Scientist: The target is the pyridoxamine 5'-phosphate oxidase N-terminal domain-containing protein from Giardia intestinalis.

Target sequence: MVDPKLIELNEGAKHIATIAYLNEKGYPDSEPTTVLYTKTLDRLVTAVNKNSAKVKAVTNNPMFTFKIGQPFGDSALVMAKARIIPQGQEPQAFADVWCDQISKYFKGGASDPDMVLLVAEIEDVAWRLKN

Starting minibinder: SSPLTSREVDEKQEAIIALDLIEDLLKDIEELEEEIEENGSSSSSSAAAHSAALAAIRVKLREMGREIKREGRVRDFDAVLFLLSMANLIAASV

Co-folded model of the target and the binder:
């Protein structure tokens, strides 16, 4: 189950986090991504294009982070190993994350053939909470 | 034309994310402006300051949105996140 504080931080950032990973050249790379939840809030996921640099990178080295939170506010660094769920393998997970926010990325709907789920298998969380 | 590279795929998604966030923030700002006006506090110095700050954020968000649509990419996603943080601070103060 995802820690409720991560959900609070992600909601305050309107589901936008920074994903960071080691790219094909072995350098740290990062970009914004949408962080969503599977049913019962048991997993943090991002719905991404199967041909994206982040999917290629985590297929080679599964270590990545989500930086969740806002500039000048509370944040958390989620340290994780990536697991890719291909389209068709867990249809309920795709239905759970489907929303207006990601409908603009994937014209084929929750079954869009280009969409995969990148699941955060969380290993640690570093909290930066202001009193 | 050639298929998109993995970098171009990411840049296209980033632009869509930024435009969606800008649209959502503009809705939040409209709601905040209505709250300030509805409470009948538009004459107080803090209400005037909040309204002026929200208007400035609104203008900048619209300008950024037009730039992203025109260019097909986001030059400075951190600026969008900064404006999100400023709007949230004002919301907490209202």
């Amino acid at each position: 189950m995802v820690d409720p504080k991560l959900i609070e931080l992600n909601e305050g950032a309107k589901h936008i986090a920074t994903i960071a990973y080691l790219n094909e050249k072995g350098y740290p790379d990062s970009e914004p991504t949408t962080v969503l939840y599977t049913k019962t809030l048991d997993r943090l996921v991002t719905a991404v294009n199967k041909n994206s640099a982040k999917v290629k990178a985590v297929t080679n080295n599964p270590m990545f982070t989500f930086k969740i939170g806002q500039p000048f506010g509370d944040s958390a660094l989620v340290m994780a190993k990536a697991r890719i769920i291909p389209q068709g393998q867990e249809p309920q997970a795709f239905a759970d994350v489907w929303c207006d926010q990601i409908s603009k990325y994937f014209k084929g709907g929750a079954s869009d053939p280009d969409m995969v789920l990148l699941v955060a298998e969380i290993e640690d969380v570093a909290w930066r909470l202001k009193n | 034309s050639s298929p998109l590279t993995s970098r171009e795929v990411d840049e296209k998604q980033e632009a869509i994310i930024a435009l969606d966030l800008i649209e959502d923030l503009l809705k939040d700002i409209e709601e905040l402006e209505e709250e300030i006006e509805e409470n009948g506090s538009s004459s107080s110095s803090s209400a005037a300051a909040h309204s002026a700050a929200l208007a400035a954020i609104r203008v900048k968000l619209r300008e950024m949105g037009r730039e992203i649509k025109r260019e097909g990419r986001v030059r400075d996603f951190d600026a969008v996140l900064f404006l999100l943080s400023m709007a949230n601070l004002i919301a907490a103060s209202v």

Colleague: Every structure and every effect on binding here is a model's prediction, not a measurement.

Scientist: What does V9E/D24A/N88E do to the binder?

Colleague: V9 rests against target N49 and S52, D24 forms a salt bridge with target K14, and N88 hydrogen-bonds to target G12 and Q70. Predicted binding is about unchanged, so the start remains the working design. E9 gains hydrogen bonds to target N49 and Y105, perhaps offsetting the lost bridge and the lost bonds of N88.

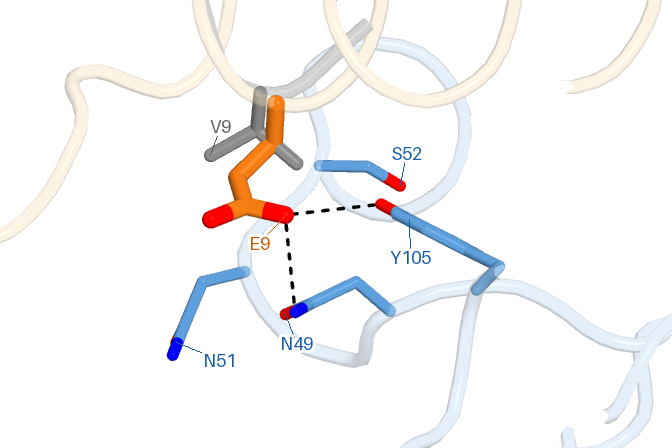
V9E beside target N49, S52 and Y105, with the old side chain gray, the new one orange and target residues blue. The close-ups each come from a single predicted structure, whose polar contacts are dashed; only those that persist from model to model count as bonds in the text.

Scientist: What about S85N/N88G?

Colleague: Both lie in helix 3, where S85 hydrogen-bonds to the backbone of target P71, and N88 to target G12 and Q70. The pair is predicted to diminish binding and is dropped. No reliable pose emerges; glycine cannot make asparagine's side-chain bonds, but either edit could be responsible.

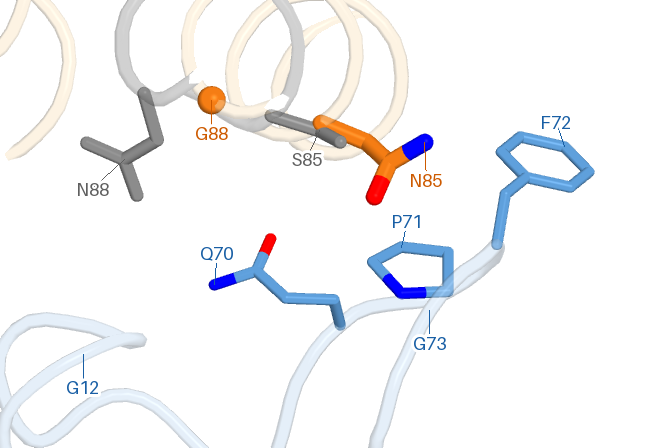
S85N/N88G near target G12, Q70, P71 and F72.

Scientist: And L84I alone?

Colleague: L84 lies against target A13 and K14. This design is inferior by the score, and its placement is uncertain. Isoleucine branches closer to the backbone than leucine, which may suit this helical site less well.

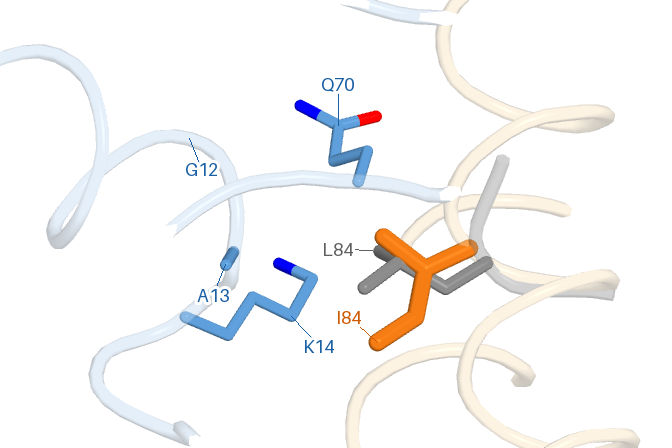
L84I beside target A13, K14 and Q70.

Scientist: How does I17A/D20N/L25I fare?

Colleague: In helix 1, I17 nestles against target I16, T33 and Y105, D20 pairs with target K104, and L25 grazes target K14. The edits are predicted to destabilize the complex greatly. There is no trustworthy pose, but losing nonpolar bulk and a charge pair together is a plausible cause.

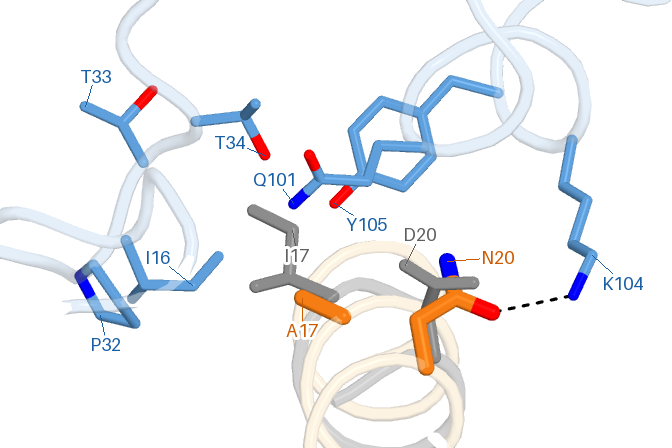
I17A/D20N among target I16, T33, K104 and Y105.

Scientist: What happens with I16V/D20L?

Colleague: Binder I16 touches target K104 and Y105, while D20 bridges to that same lysine. The modelled interaction gets weaker, leaving the new contacts unresolved. Valine has less reach and leucine has no charge, so either may hold the target lysine less well.

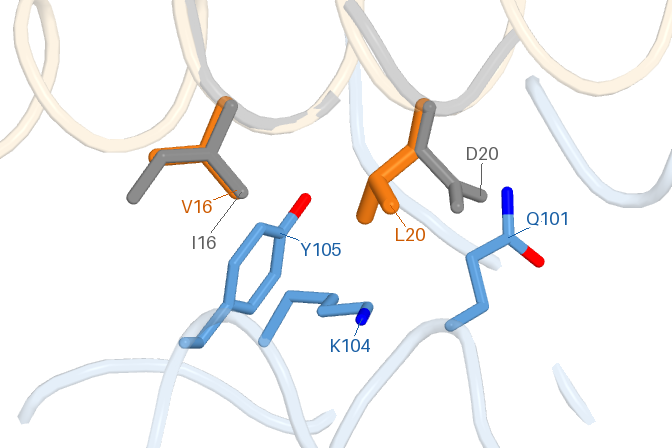
I16V/D20L beside target Q101, K104 and Y105.

Scientist: And I17T by itself?

Colleague: That replaces the isoleucine lying against target I16, T33 and Y105, and it is predicted to diminish binding. The pose is uncertain, but threonine is smaller and more polar, which suggests that this patch favors a fuller nonpolar side chain.

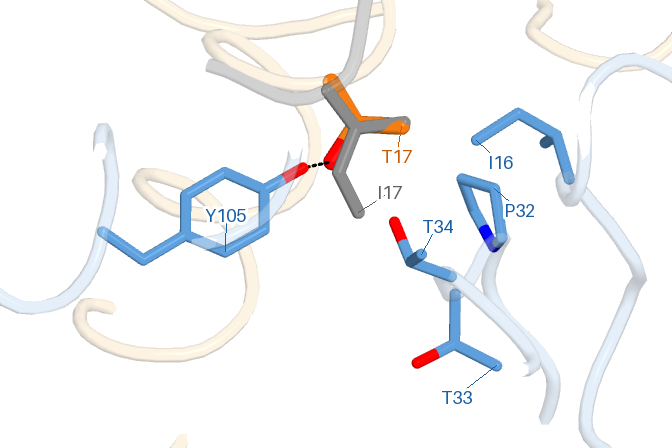
I17T facing target I16, T33 and Y105.

Scientist: What does I17Y/L81Y give?

Colleague: I17 occupies that same patch, and L81 in helix 3 touches target P71. The modelled interface deteriorates, so the start is still the working design. Y17 contacts target I16, T34 and Y105, and Y81 hydrogen-bonds to the backbone of target I16 and A17. However, binder S85 and N88 lose their bonds to the target backbone, perhaps because the rings displace helix 3.

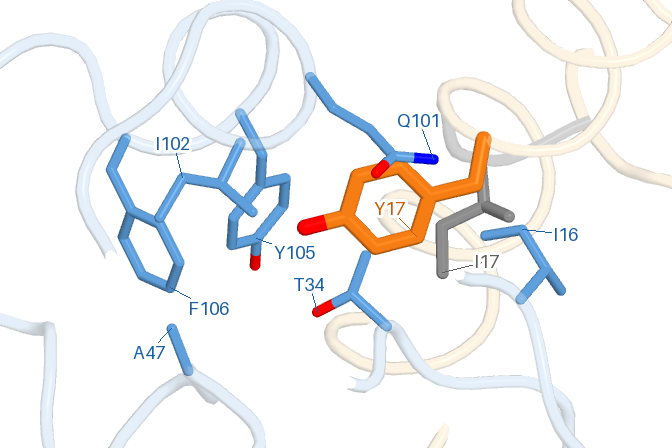
I17Y among target I16, T34 and Y105.

Scientist: How about V9I/E14N/L84H?

Colleague: V9 contacts target N49 and S52, E14 target P32, and L84 target A13 and K14. The combination is predicted to boost binding and becomes the working design. I9 additionally reaches target N51, N14 hydrogen-bonds to target E31, and H84 adds contact with target Q70. Removing a negative charge near that glutamate may help, though no edit can be credited alone.

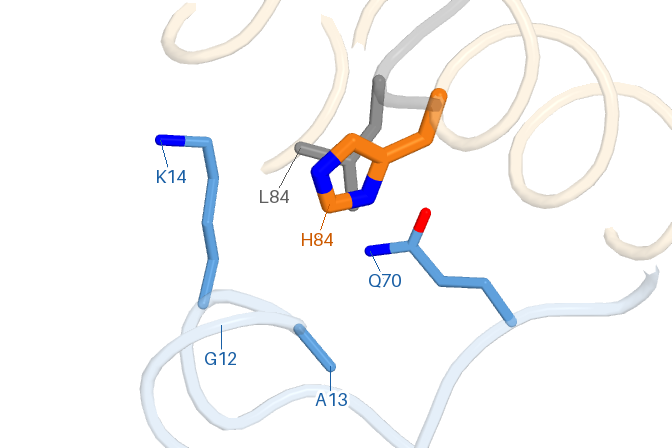
L84H beside target A13, K14 and Q70.

Scientist: From there, what does S6A/I16L/F82I do?

Colleague: S6 sits against target S52, A53 and K56, binder I16 against target K104 and Y105, and F82 against target F72. The design is about level by the score and is not kept. A6 retains a backbone bond to target A53, L16 loses target K104, and I82 has no lasting contact. The contacts don't explain why these losses cost so little.

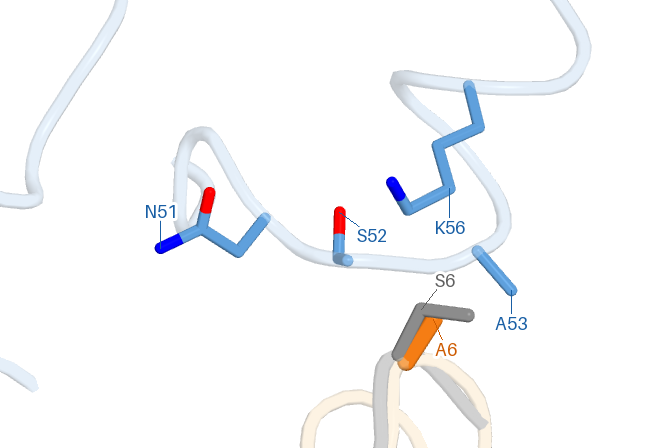
S6A near target S52, A53 and K56.

Scientist: And N14I/I16M?

Colleague: N14 hydrogen-bonds to target E31, and binder I16 touches target K104 and Y105. Here the modelled interaction gets weaker. I14 still meets target E31 and P32, but its side chain cannot hydrogen-bond, while M16 keeps only target Y105. Either loss could matter.

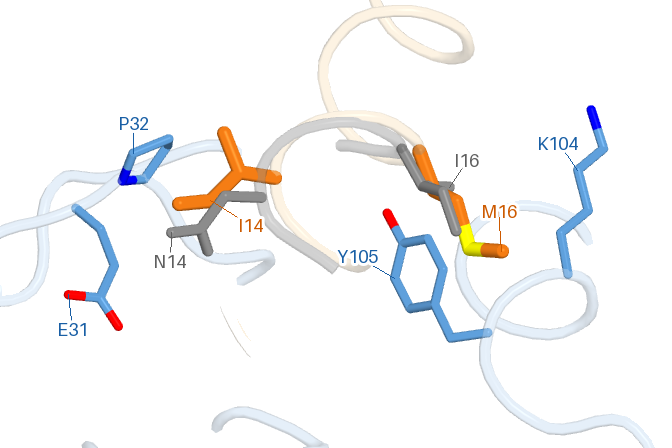
N14I/I16M beside target E31, P32, K104 and Y105.

Scientist: What does S6A do on its own?

Colleague: The serine touches target S52, A53 and K56. Predicted binding hardly moves, and the working design stays as it is. Alanine keeps the latter two contacts and the backbone-to-backbone bond with target A53, so the hydroxyl appears dispensable.

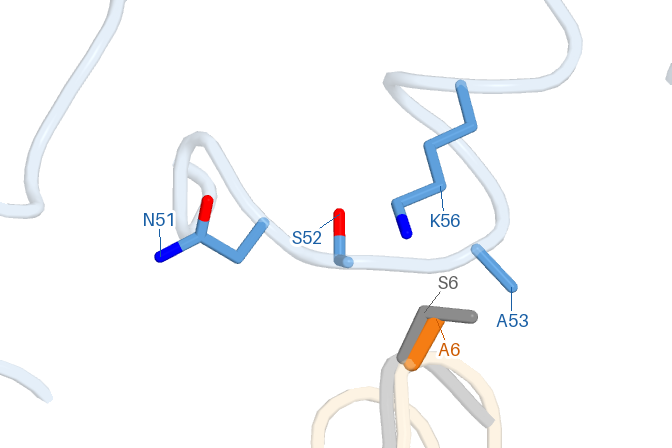
S6A beside target N51, S52, A53 and K56.

Scientist: And S6A/L89E?

Colleague: S6 has those same neighbors, while L89 in helix 3 has no consistent target partner. The pair is predicted to stabilize the complex and is carried forward. A6 preserves the serine's contacts, and binder S85 gains a backbone hydrogen bond to target Q70. Since S6A alone is neutral, L89E probably makes the difference, yet E89 only brushes target F72 here, which explains little.

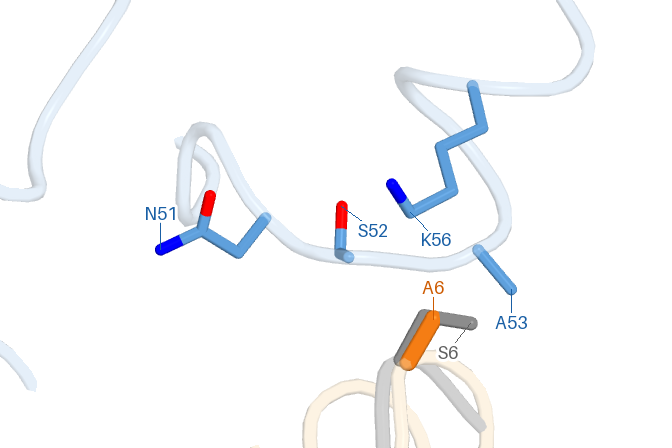
S6A with target S52, A53 and K56.

Scientist: How does R7K fare?

Colleague: R7 forms a salt bridge with target D29. The edit is inferior to the working design by the score. Lysine keeps the bridge, while the hydrogen bond to target Q70 passes from binder S85 to N88. Arginine's broader charged group may fit better, but the contacts give no clear cause.

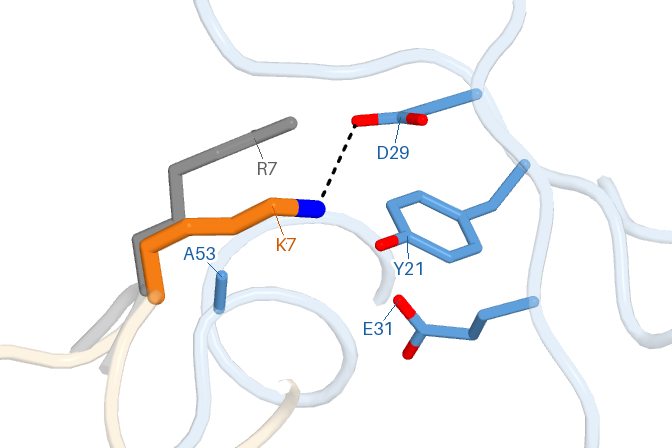
R7K near target Y21, D29 and E31.

Scientist: What about D24M?

Colleague: In the working design, D24 lies against target K14 without a salt bridge. The modelled interface improves, and the edit is kept. M24 touches the same lysine, and binder N88 gains a hydrogen bond to target Q70. Flexible, nonpolar methionine probably suits the hydrocarbon stretch of the lysine side chain.

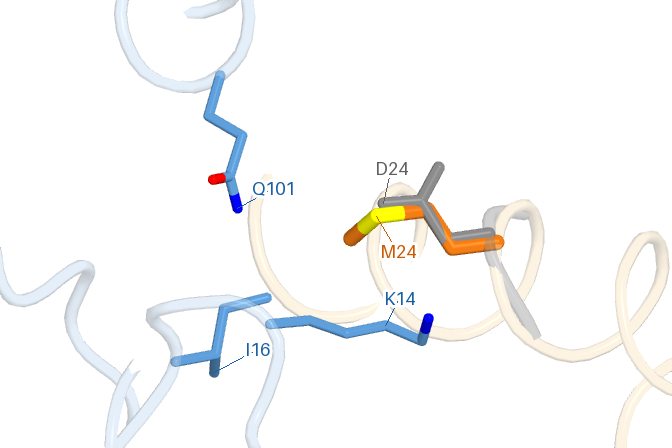
D24M beside target K14, I16 and Q101.

Scientist: What comes of I17M/F82I?

Colleague: I17 now touches target I16, P32, T33 and Y105, and F82 touches target P71 and F72. These edits are predicted to diminish binding. M17 keeps the same partners, but I82 loses target P71, and binder A6 and D10 lose bonds to the target backbone. Altered shape at either site might shift how the binder sits.

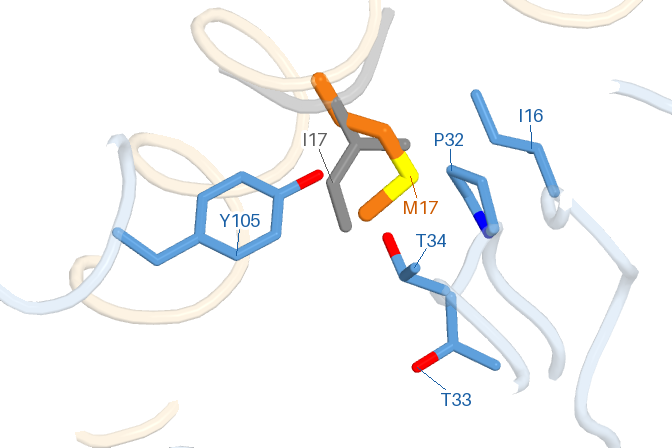
I17M among target I16, P32, T33 and Y105.

Scientist: And N14R?

Colleague: N14 rests against target E31 and P32. The modelled interaction gets much weaker. Arginine keeps only the proline contact, and binder A6 and D10 lose contacts with target S52, A53 and K56. Although its charge complements the nearby glutamate, it may be too large, unseating the start of helix 1.

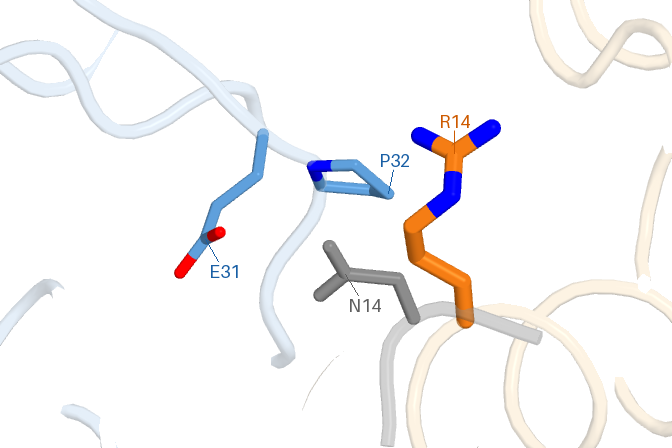
N14R beside target E31 and P32.

Scientist: What does N14E/H84L do?

Colleague: It restores the starting residues where N14 meets target E31 and P32, and H84 meets target A13 and Q70. The design is far inferior by the score. L84 keeps those partners and adds target K14, whereas E14 loses target E31, and packing thins along helix 1. Repulsion between the glutamates is plausible, although this pair doesn't isolate it.

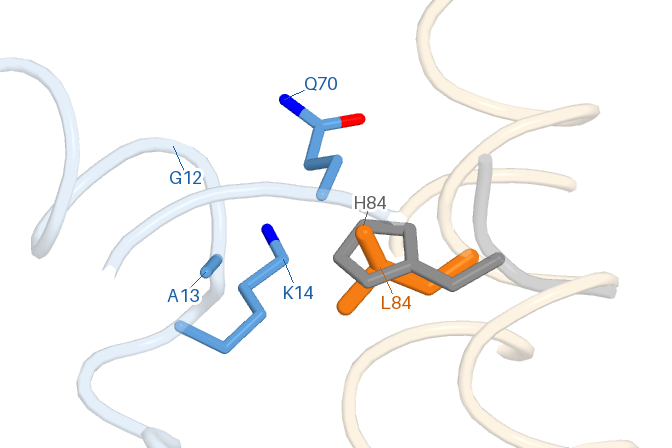
H84L near target A13, K14 and Q70.

Scientist: How about R7H/Q13F/N14R?

Colleague: R7 bridges to target D29, Q13 touches target Y105, and N14 touches target E31 and P32. The modelled interface deteriorates sharply. F13 adds target T33 and R14 forms a salt bridge with target E31, but H7 has no stable partner, and binder A6 and D10 again lose contacts. The resemblance to N14R alone suggests that a new charge pair cannot make up for a poor fit.

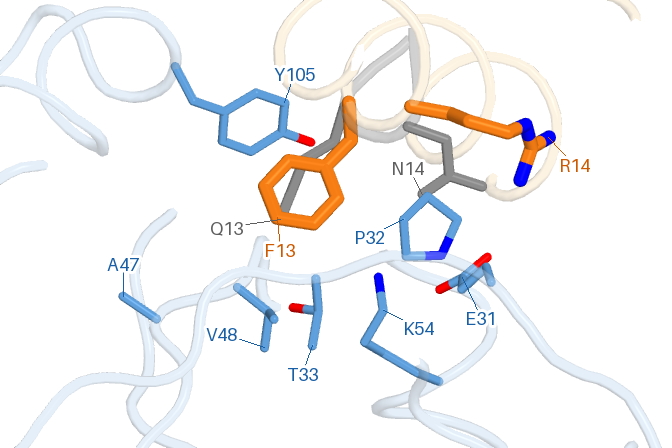
Q13F/N14R among target E31, P32, T33 and Y105.

Scientist: And A6L/D10S/N14G?

Colleague: A6 touches target A53 and K56, D10 bonds to the backbone of target A53 and K54 and pairs with that lysine's charge, and N14 meets target E31 and P32. The edits are predicted to destabilize the complex. L6 adds target N51 and S52, and S10 hydrogen-bonds to target E31, but the salt bridge is gone and G14 scarcely reaches target P32. Those losses, or glycine's tendency to loosen helices, may outweigh the gains.

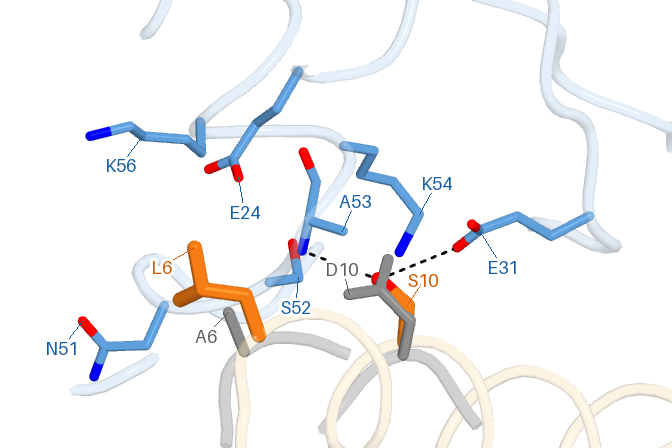
A6L/D10S near target E31, S52, A53, K54 and K56.

Scientist: Which design is best overall?

Colleague: The working design carrying S6A/V9I/E14N/D24M/L84H/L89E. It is far superior to the start by the score, and its interface is predicted with confidence.

Final sequence: SSPLTAREIDEKQNAIIALDLIEMLLKDIEELEEEIEENGSSSSSSAAAHSAALAAIRVKLREMGREIKREGRVRDFDAVLFLHSMANEIAASV

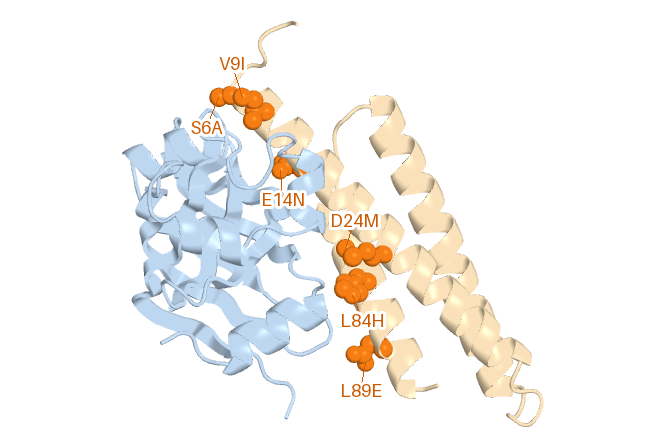
The whole final complex, with the target pale blue, the binder pale orange and side chains that differ from the start as orange spheres.

Scientist: So what does this target want from a binder?

Colleague: The predictions favor nonpolar packing flanked by charge pairs. On binder helix 1, I17 covers target I16, P32, T33 and Y105, with binder I16, L21 and M24 extending the packing over target K104 and K14. Binder R7, D10, D20 and D28 pair with target D29, K54, K104 and K14, respectively. Alanine or serine serves at binder position 6, isoleucine fits at 9, and compact, neutral asparagine is favored at 14.

On helix 3, binder F77 lies against target I16 and P32, while F82, S85 and M86 gather around target F72. The polar H84 and N88 meet target Q70, and in the final model E89 forms a salt bridge with target K130.

The clearest binder edits to avoid are those predicted to diminish binding on their own: N14R above all, then I17T, R7K and L84I. Combined edits also argue, less directly, against glutamate at binder position 14, other replacements for I17, and giving up the acids at 10 and 20.